Scientist: The target is a DUF3006 domain-containing protein from Bacillales, possibly a single domain of it: MRTMTKGQRYTLDRIDDGFYVFLYYENEQKELVIPVTELSAELTEGDVVELFIEDAHYKVRILQEETKDLQKKVENLLEKLKNKK

The starting antibody Fv, numbered sequentially along each chain, is: VH: DVQLQESGPSLVKPSQTLSLTCSVTGDLDPNDVLSWIRKFPGNRLEYMGFVLFNGYAIYNPSLKSRISITRDTSKNQYYLDLNSVTTEDTATYYCANRSEWYWGQGTLVTVSA VL: DIVLTQSPATLSVTPGNSVSLSCRASQSVSRSLHWYQQKSHESPRLLIKYTSTLLSGIPSRFSGSGSGTDFTLSINSVETEDFGMYFCQQGKSGPHTFGGGTKLEIK

Predicted starting complex, target first:
């Protein structure tokens, strides 16, 4: 069994027609599209993840701290919008 | 940044197999998805299919009996094979990546006796 | 298959004027509608993804709007470099499909 290697980081932007659509964490202009059937993990929009290739299969790890940081940014933006009313 | 370039024959006879190569250079993410698209005379575009890093491919149902999209990871090359071509397969063929939405320069393939 | 109908087929404009290009889908594509530009002897270039998201490096005179079945690409103050073909593409349902294009030409 291989040890896990560092993967590229992504944010799950949406699930569209049976596909996960990820944005590259470091450049949200870039996308990665993977059929939901190719990942064994259940993901939620907004999750920040690492994706790995092991033995010709996708593996995924949710990055809890980065996910929380993104959630905090969204909450702050919503608070600003609420205060503009 | 990545660059994509299509190559292969410009003339194919009816009933033969059309075989094209997409060569990828630059900072390629191995998880990227590569697609083939063709443009017919008269400006009609058709999405033909795509392939994942592990060789799993998804095809336009209209082509699935004739099409094969594959890759060679050691060469950063992707291949299109279209069997049993007719003059209706005359088109400019493009490869495109999903991560950056870049298209290659395209290669015109004419199917003629 | 989802049919995308672009109108008008040809649009003649004097540089400096503004234009709008229409794309209509035969059924809802939600926001999965993308806009490409293709100039003569060049490859298509993505301008706008997911209805309204402008790609980096695309001039701000381009914008997109709509949802569901009705979508618009707008170009404020057309420049001479903008002439060419414009295609919409839906990515909601397989097979992904393209519109027939709108040719933007100098008046």
């Amino acid at each position: 069994m291989r040890t896990m290697t560092k993967g590229q980081r992504y944010t799950l932007d949406r699930i569209d027609d049976g596909f996960y659509v990820f944005l590259y964490y470091e450049n949200e202009q870039k996308e990665l599209v993977i059929p939901v059937t190719e990942l064994s993990a259940e993901l939620t929009e907004g999750d920040v993840v690492e994706l790995f290739i092991e033995d010709a299969h996708y593996k995924v790890r949710i990055l809890q701290e980065e996910t929380k940081d993104l959630q905090k940014k969204v909450e702050n933006l919503l608070e600003k919008l609420k205060n503009k009313k | 940044d990545v660059q994509l370039q299509e190559s292969g024959p410009s003339l194919v006879k009816p009933s033969q197999t059309l075989s094209l190569t997409c060569s990828v250079t630059g900072d390629l993410d191995p998880n990227d998805v590569l697609s083939w698209i063709r443009k017919f005379p008269g400006n009609r575009l058709e999405y033909m299919g795509f392939v994942l890093f592990n060789g799993y491919a998804i095809y336009n149902p209209s082509l699935k009996s004739r099409i094969s999209i594959t890759r060679d990871t050691s060469k950063n090359q992707y291949y299109l094979d279209l069997n049993s071509v007719t003059t209706e397969d005359t088109a400019t063929y493009y490869c495109a990546n999903r991560s950056e939405w870049y298209w290659g320069q395209g290669t015109l393939v004419t199917v003629s006796a | 298959d989802i049919v995308l109908t672009q109108s008008p087929a040809t649009l003649s404009v004097t540089p400096g004027n503004s234009v709008s290009l229409s794309c209509r889908a035969s059924q809802s594509v939600s926001r999965s509608l993308h806009w490409y530009q293709q100039k003569s002897h060049e490859s298509p270039r993505l301008l706008i993804k997911y209805t309204s998201t402008l790609l980096s490096g695309i001039p701000s005179r381009f914008s997109g709007s709509g949802s569901g079945t009705d979508f618009t690409l707008s170009i404020n103050s057309v420049e001479t470099e903008d002439f060419g073909m414009y295609f919409c593409q839906q990515g909601k349902s397989g097979p992904h499909t393209f519109g027939g294009g709108t040719k933007l030409e100098i008046k």

Colleague: All the structures and binding effects we discuss are computed predictions, not measurements.

Scientist: What does heavy N31F do?

Colleague: The variant is predicted to bind more tightly and becomes the working design. In CDR-H1, heavy Asn31 rests against target Leu32 and Tyr58. Phenylalanine keeps both and also reaches target Met4, Leu51, Phe52 and Ile53. This largely hydrophobic patch probably suits an aromatic ring better than a small polar amide.

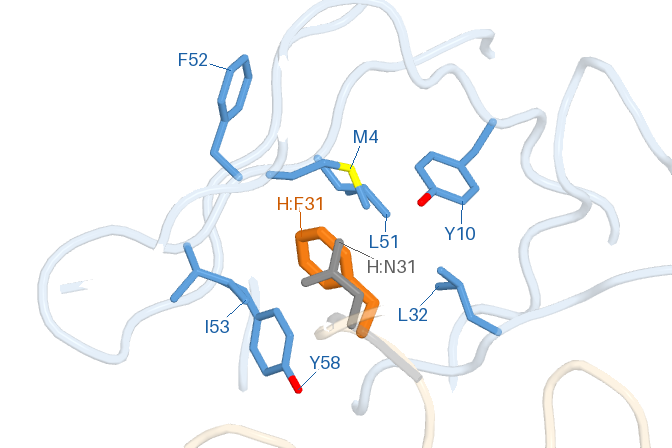
Heavy N31F, with the old side chain gray, the new one orange and target residues, including Leu32, Leu51, Phe52, Ile53 and Tyr58, blue. These views use one predicted model apiece and draw its polar contacts as dashes; the text follows the consensus of the predictions, so the two can differ.

Scientist: And heavy I58S, in CDR-H2?

Colleague: Predicted binding stays about the same, so the edit is not kept. Isoleucine lies against target Phe19, whereas serine has no lasting partner, which suggests that this contact is dispensable.

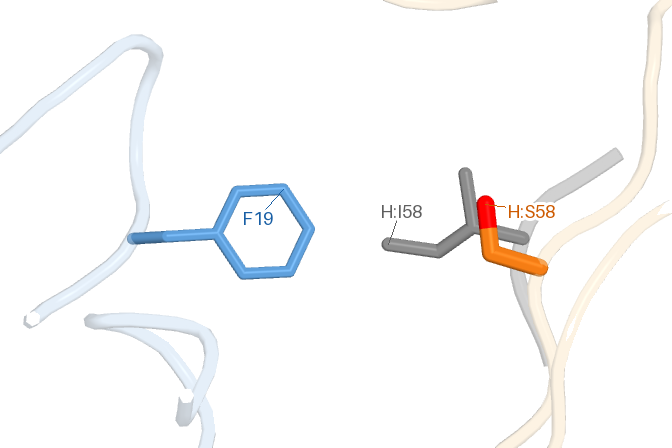
Heavy I58S beside target Phe19.

Scientist: What about heavy S99N, in CDR-H3?

Colleague: It is predicted to be very harmful and is dropped. Heavy Ser99 makes a backbone-to-backbone hydrogen bond with target Glu31. The asparagine variant cannot be placed reliably on the target, so there are no new contacts to explain the loss.

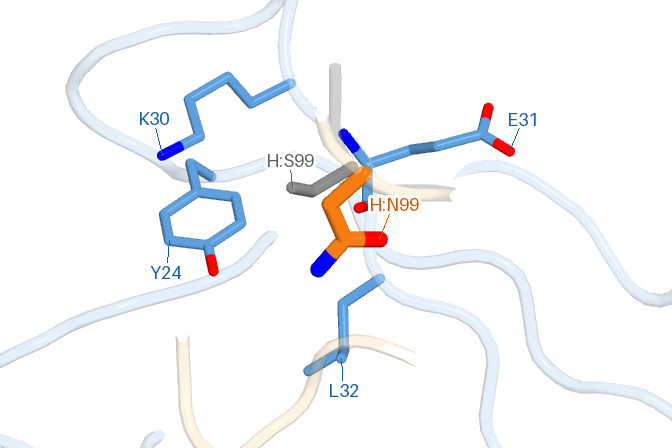
Heavy S99N with target Tyr24, Lys30, Glu31 and Leu32.

Scientist: Suppose heavy S99N comes with light S32Y and light T53S?

Colleague: Together they are predicted to be helpful, and all three enter the working design. Heavy Asn99 lies against target Lys30 and Glu31 and hydrogen-bonds to the latter's backbone, though heavy Glu100 loses its salt bridge to target Lys30. In CDR-L1, light Tyr32 trades serine's hydrogen bond to target Asp16 for one to Asp13 and leans on target Arg14, while light Arg31 gains a salt bridge to that same Asp13. In CDR-L2, light Ser53 hydrogen-bonds to target Gln29, where threonine has no regular contact. The effect of heavy S99N apparently depends on its company, but no single edit can take the credit.

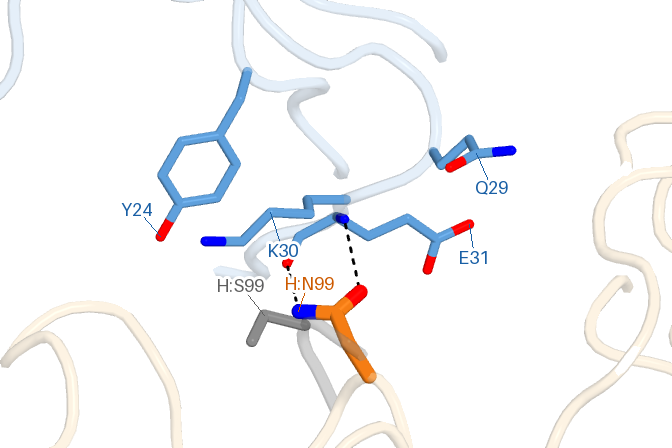
Heavy S99N with target Tyr24, Gln29, Lys30 and Glu31.

Scientist: How does light P95I fare, in CDR-L3?

Colleague: Tighter binding is predicted, so it is carried forward. Neither side chain holds on to the target, and the contacts offer no direct explanation. Replacing proline may let the loop settle differently, since the backbone of light Lys92 gains a hydrogen bond to target Arg14. Farther away, heavy Asp29 gains a salt bridge to target Lys30, and heavy Arg98 loses one to target Glu31.

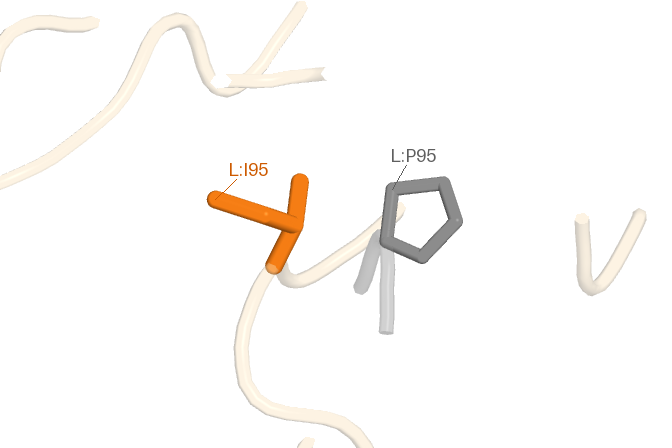
Light P95I, with no target residue near enough to draw.

Scientist: What happens with heavy W101D, light L55M and light G94I?

Colleague: This variant is predicted to bind more tightly and takes over as the working design. In CDR-L3, light Gly94 offers a backbone hydrogen bond to target Asp17, while isoleucine fits against both Asp17 and Phe19 of the target. Heavy Asp101 gives up tryptophan's contact with target Gln29, which light residue 55 only grazes before and after. Added nonpolar packing on the target's ring is a plausible reason for the gain, though the edits are not separated.

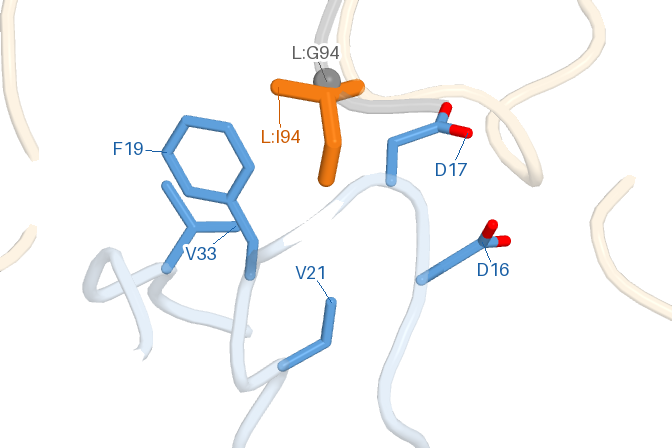
Light G94I with target Asp16, Asp17, Phe19, Val21 and Val33.

Scientist: And heavy N54T, in CDR-H2?

Colleague: Little change is predicted, and the working design stands. Asparagine's hydrogen bond to target Glu38 gives way to threonine resting on target Tyr58, while heavy Phe53 loses contact with target Ala56 and Tyr58. Gains and losses may cancel.

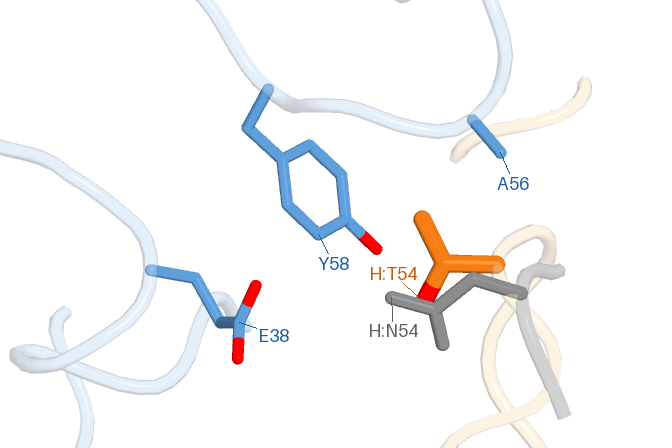
Heavy N54T near target Glu38, Ala56 and Tyr58.

Scientist: What of heavy F53I, heavy I58S and light V29I together?

Colleague: They are predicted to be harmless but bring no gain, so none is kept. Of phenylalanine's target partners, Ile53, Ala56 and Tyr58, the new heavy isoleucine retains only the first. Heavy Ser58 just brushes target Phe19, but heavy Phe50 and Tyr56 now meet that ring, perhaps compensating. Light residue 29 has no stable target contact either way.

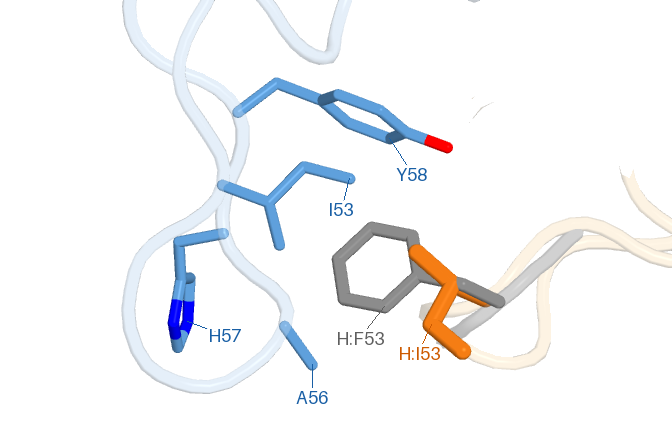
Heavy F53I with target Ile53, Ala56, His57 and Tyr58.

Scientist: What does light Y32A do?

Colleague: It is predicted to be harmful, so tyrosine stays. Alanine loses the hydrogen bond to target Asp13 and the packing against target Asp13 and Arg14. The salt bridge from light Arg31 to target Asp13 also goes, suggesting that the tyrosine helps position its neighbour.

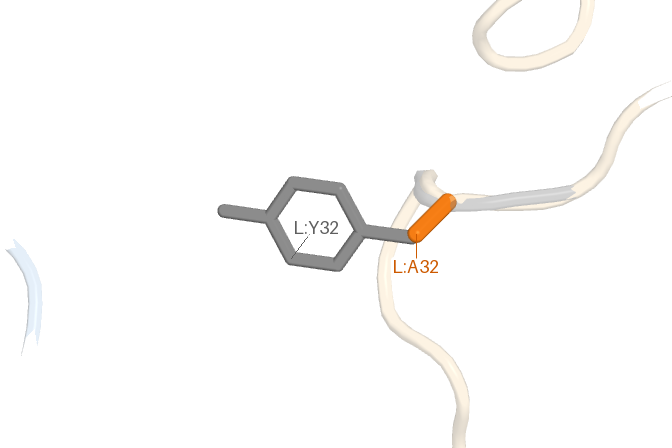
Light Y32A, with the old binder overlaid on the new pose and no target residue close enough to draw.

Scientist: How about heavy I58S alone, on the current working design?

Colleague: Again predicted binding is essentially unchanged, and isoleucine remains. Serine scarcely reaches target Phe19, while heavy Phe50 and Tyr56 pick up contact with it. Nearby aromatics seem able to cover for the missing isoleucine.

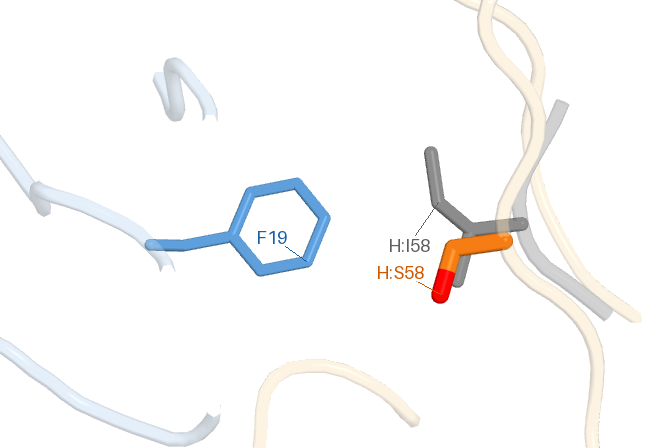
Heavy I58S next to target Phe19.

Scientist: And light S93R, in CDR-L3?

Colleague: The variant is predicted to bind about as well and is not adopted. Serine only skims target Asp17, whereas arginine forms salt bridges with target Asp16 and Asp17. However, light Lys92 loses its own bridge to target Asp16, so the two positive side chains may be competing for one acidic patch.

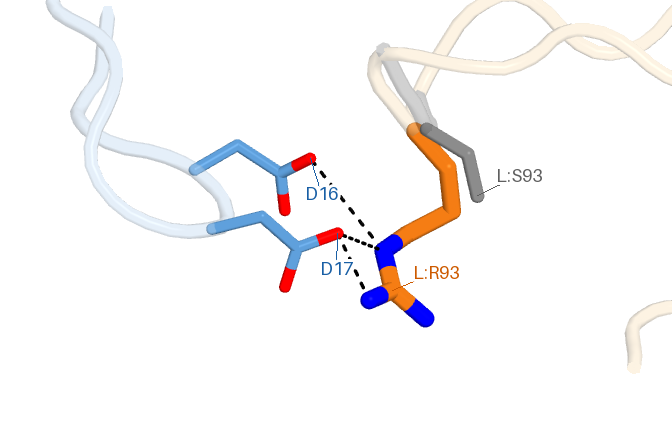
Light S93R with target Asp16 and Asp17.

Scientist: What if light S93R is combined with heavy N54T and heavy Y56T?

Colleague: The prediction is neutral, leaving the working design as it is. Both threonines hydrogen-bond to target Glu38, the partner of heavy Asn54, and heavy Thr54 also meets target Tyr58. Against that, heavy Tyr56's contact with target Pro35 goes, as do heavy Phe53's with target Ala56 and Tyr58. Light Arg93 again bridges to target Asp16 and Asp17 as light Lys92 loses its bridge. It looks like an even exchange.

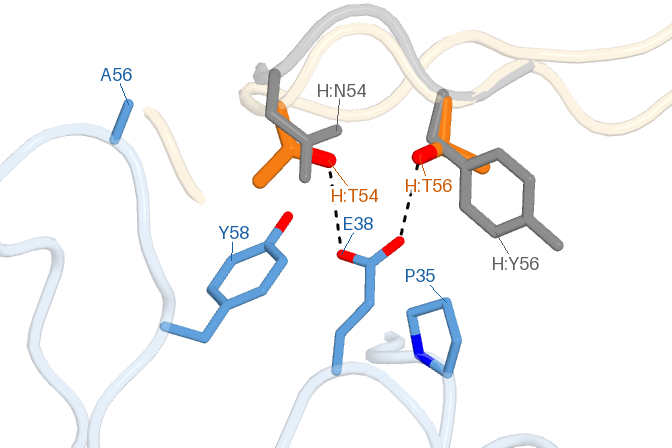
Heavy N54T and Y56T with target Pro35, Glu38, Ala56 and Tyr58.

Scientist: And heavy N54T and Y56T with light R31S?

Colleague: That set is predicted to be harmless, with no benefit to carry forward. The threonines again bond to target Glu38, while light Ser31 loses arginine's salt bridge to target Asp13. That bridge appears nonessential, at least in this combination.

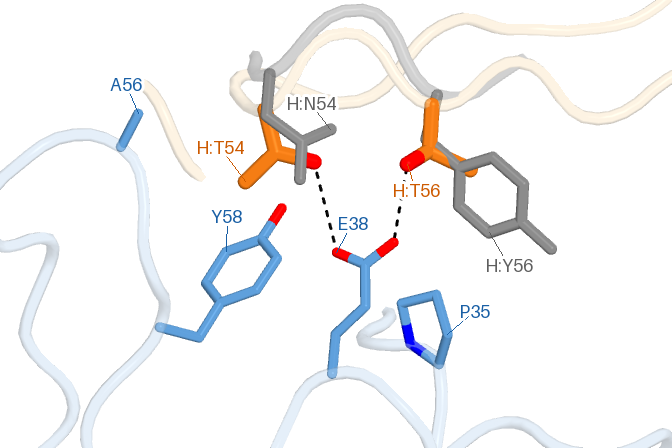
Heavy N54T and Y56T beside target Pro35, Glu38, Ala56 and Tyr58.

Scientist: How does light Y32L turn out?

Colleague: The variant is predicted to bind more weakly and is set aside. Leucine still touches target Arg14, but it has no hydroxyl to bond with target Asp13 and no longer lies against it. The salt bridges from light Arg31 to target Asp13 and from light Lys92 to target Asp16 disappear too. Hydrophobic bulk alone seems insufficient here.

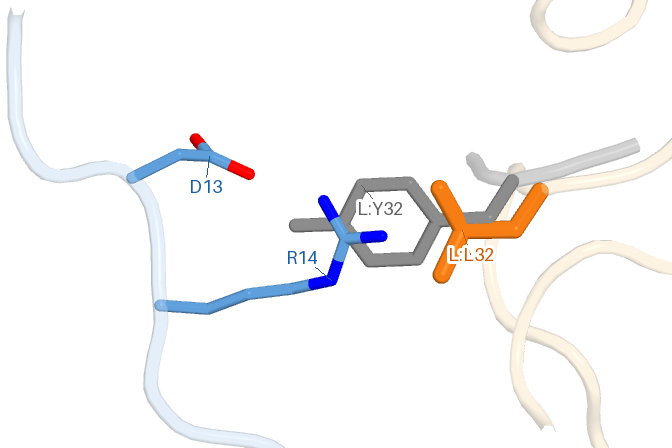
Light Y32L with target Asp13 and Arg14.

Scientist: What about heavy R98K, light Y50G and light I94L?

Colleague: Much weaker binding is predicted, so none is retained. Heavy Arg98 forms a salt bridge with target Glu31 and rests on target Val33; lysine does neither, despite its matching charge. Light Tyr50 hydrogen-bonds to the same glutamate and lies against target Gln29, and glycine loses both contacts. Hydrogen bonds from light Ser53 and Leu54 to target Gln29 also vanish. Light Leu94 still meets target Phe19, swapping contact with target Asp17 for a backbone hydrogen bond to Asp16. The broken network around target Gln29 and Glu31 is the likely cause, though no edit is isolated.

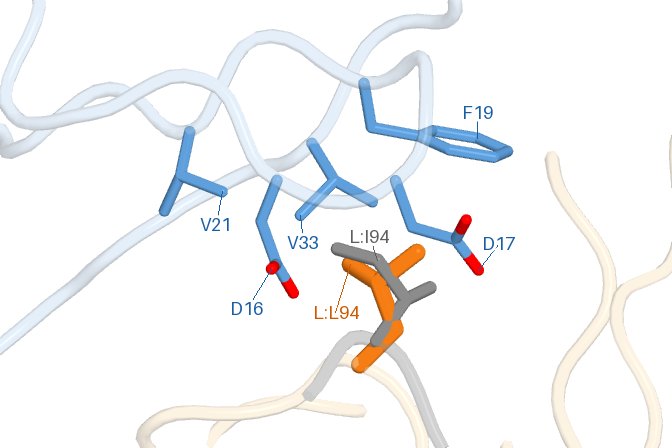
Light I94L with target Asp16, Asp17, Phe19, Val21 and Val33.

Scientist: And heavy F53I by itself?

Colleague: It makes no clear difference to predicted binding, and phenylalanine stays. Isoleucine loses target Ala56 but still touches target Ile53 and Tyr58, so a smaller hydrophobic side chain appears adequate.

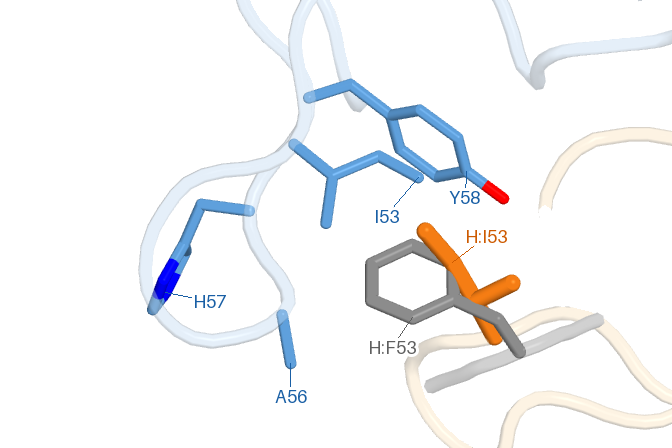
Heavy F53I beside target Ile53, Ala56, His57 and Tyr58.

Scientist: What do heavy F53W, light S53N and light L54Y give?

Colleague: They are predicted to be harmful together and are not kept. Tryptophan preserves phenylalanine's contacts and adds a hydrogen bond to target Tyr58. However, both light positions lose their hydrogen bonds to target Gln29: asparagine merely rests against it, and tyrosine hardly reaches it. Those losses may outweigh the new bond, but the larger tryptophan could also contribute.

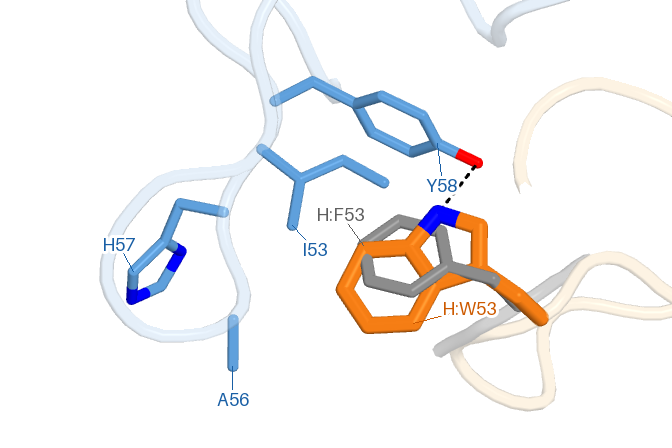
Heavy F53W with target Ile53, Ala56, His57 and Tyr58.

Scientist: Which design is best overall?

Colleague: The working design with heavy N31F, S99N and W101D and light S32Y, T53S, L55M, G94I and P95I. It has a confidently modelled interface and is predicted to bind far more tightly than the start. Its sequence is: VH: DVQLQESGPSLVKPSQTLSLTCSVTGDLDPFDVLSWIRKFPGNRLEYMGFVLFNGYAIYNPSLKSRISITRDTSKNQYYLDLNSVTTEDTATYYCANRNEDYWGQGTLVTVSA VL: DIVLTQSPATLSVTPGNSVSLSCRASQSVSRYLHWYQQKSHESPRLLIKYTSSLMSGIPSRFSGSGSGTDFTLSINSVETEDFGMYFCQQGKSIIHTFGGGTKLEIK

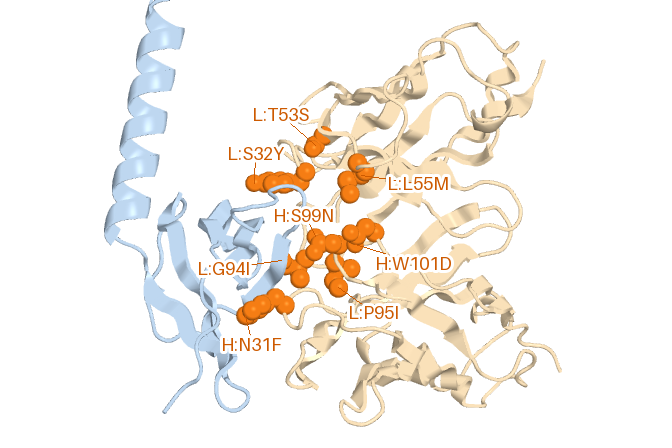
The whole final complex, with the target pale blue, the binder pale orange and side chains that differ from the start as orange spheres.

Scientist: So what does this target want from a binder?

Colleague: The predictions favor phenylalanine at heavy 31, against the hydrophobic patch around target Leu32, Ile53 and Tyr58, and tyrosine at light 32, offering a ring and a hydroxyl to target Arg14 and Asp13. They also favor isoleucine over proline at light 95, for unclear reasons.

Combined edits give less direct support for heavy Arg98 and light Tyr50 as partners of target Glu31, a small hydrogen-bonding residue at light 53 for target Gln29, and a hydrophobic one at light 94 for target Phe19. Heavy 53, 54, 56 and 58 tolerate the smaller residues tried, and extra positive charge at light 93 adds no predicted benefit. The predictions argue against replacing light Tyr32 with alanine or leucine, introducing heavy S99N on its own, or stripping away the polar contacts to target Gln29 and Glu31.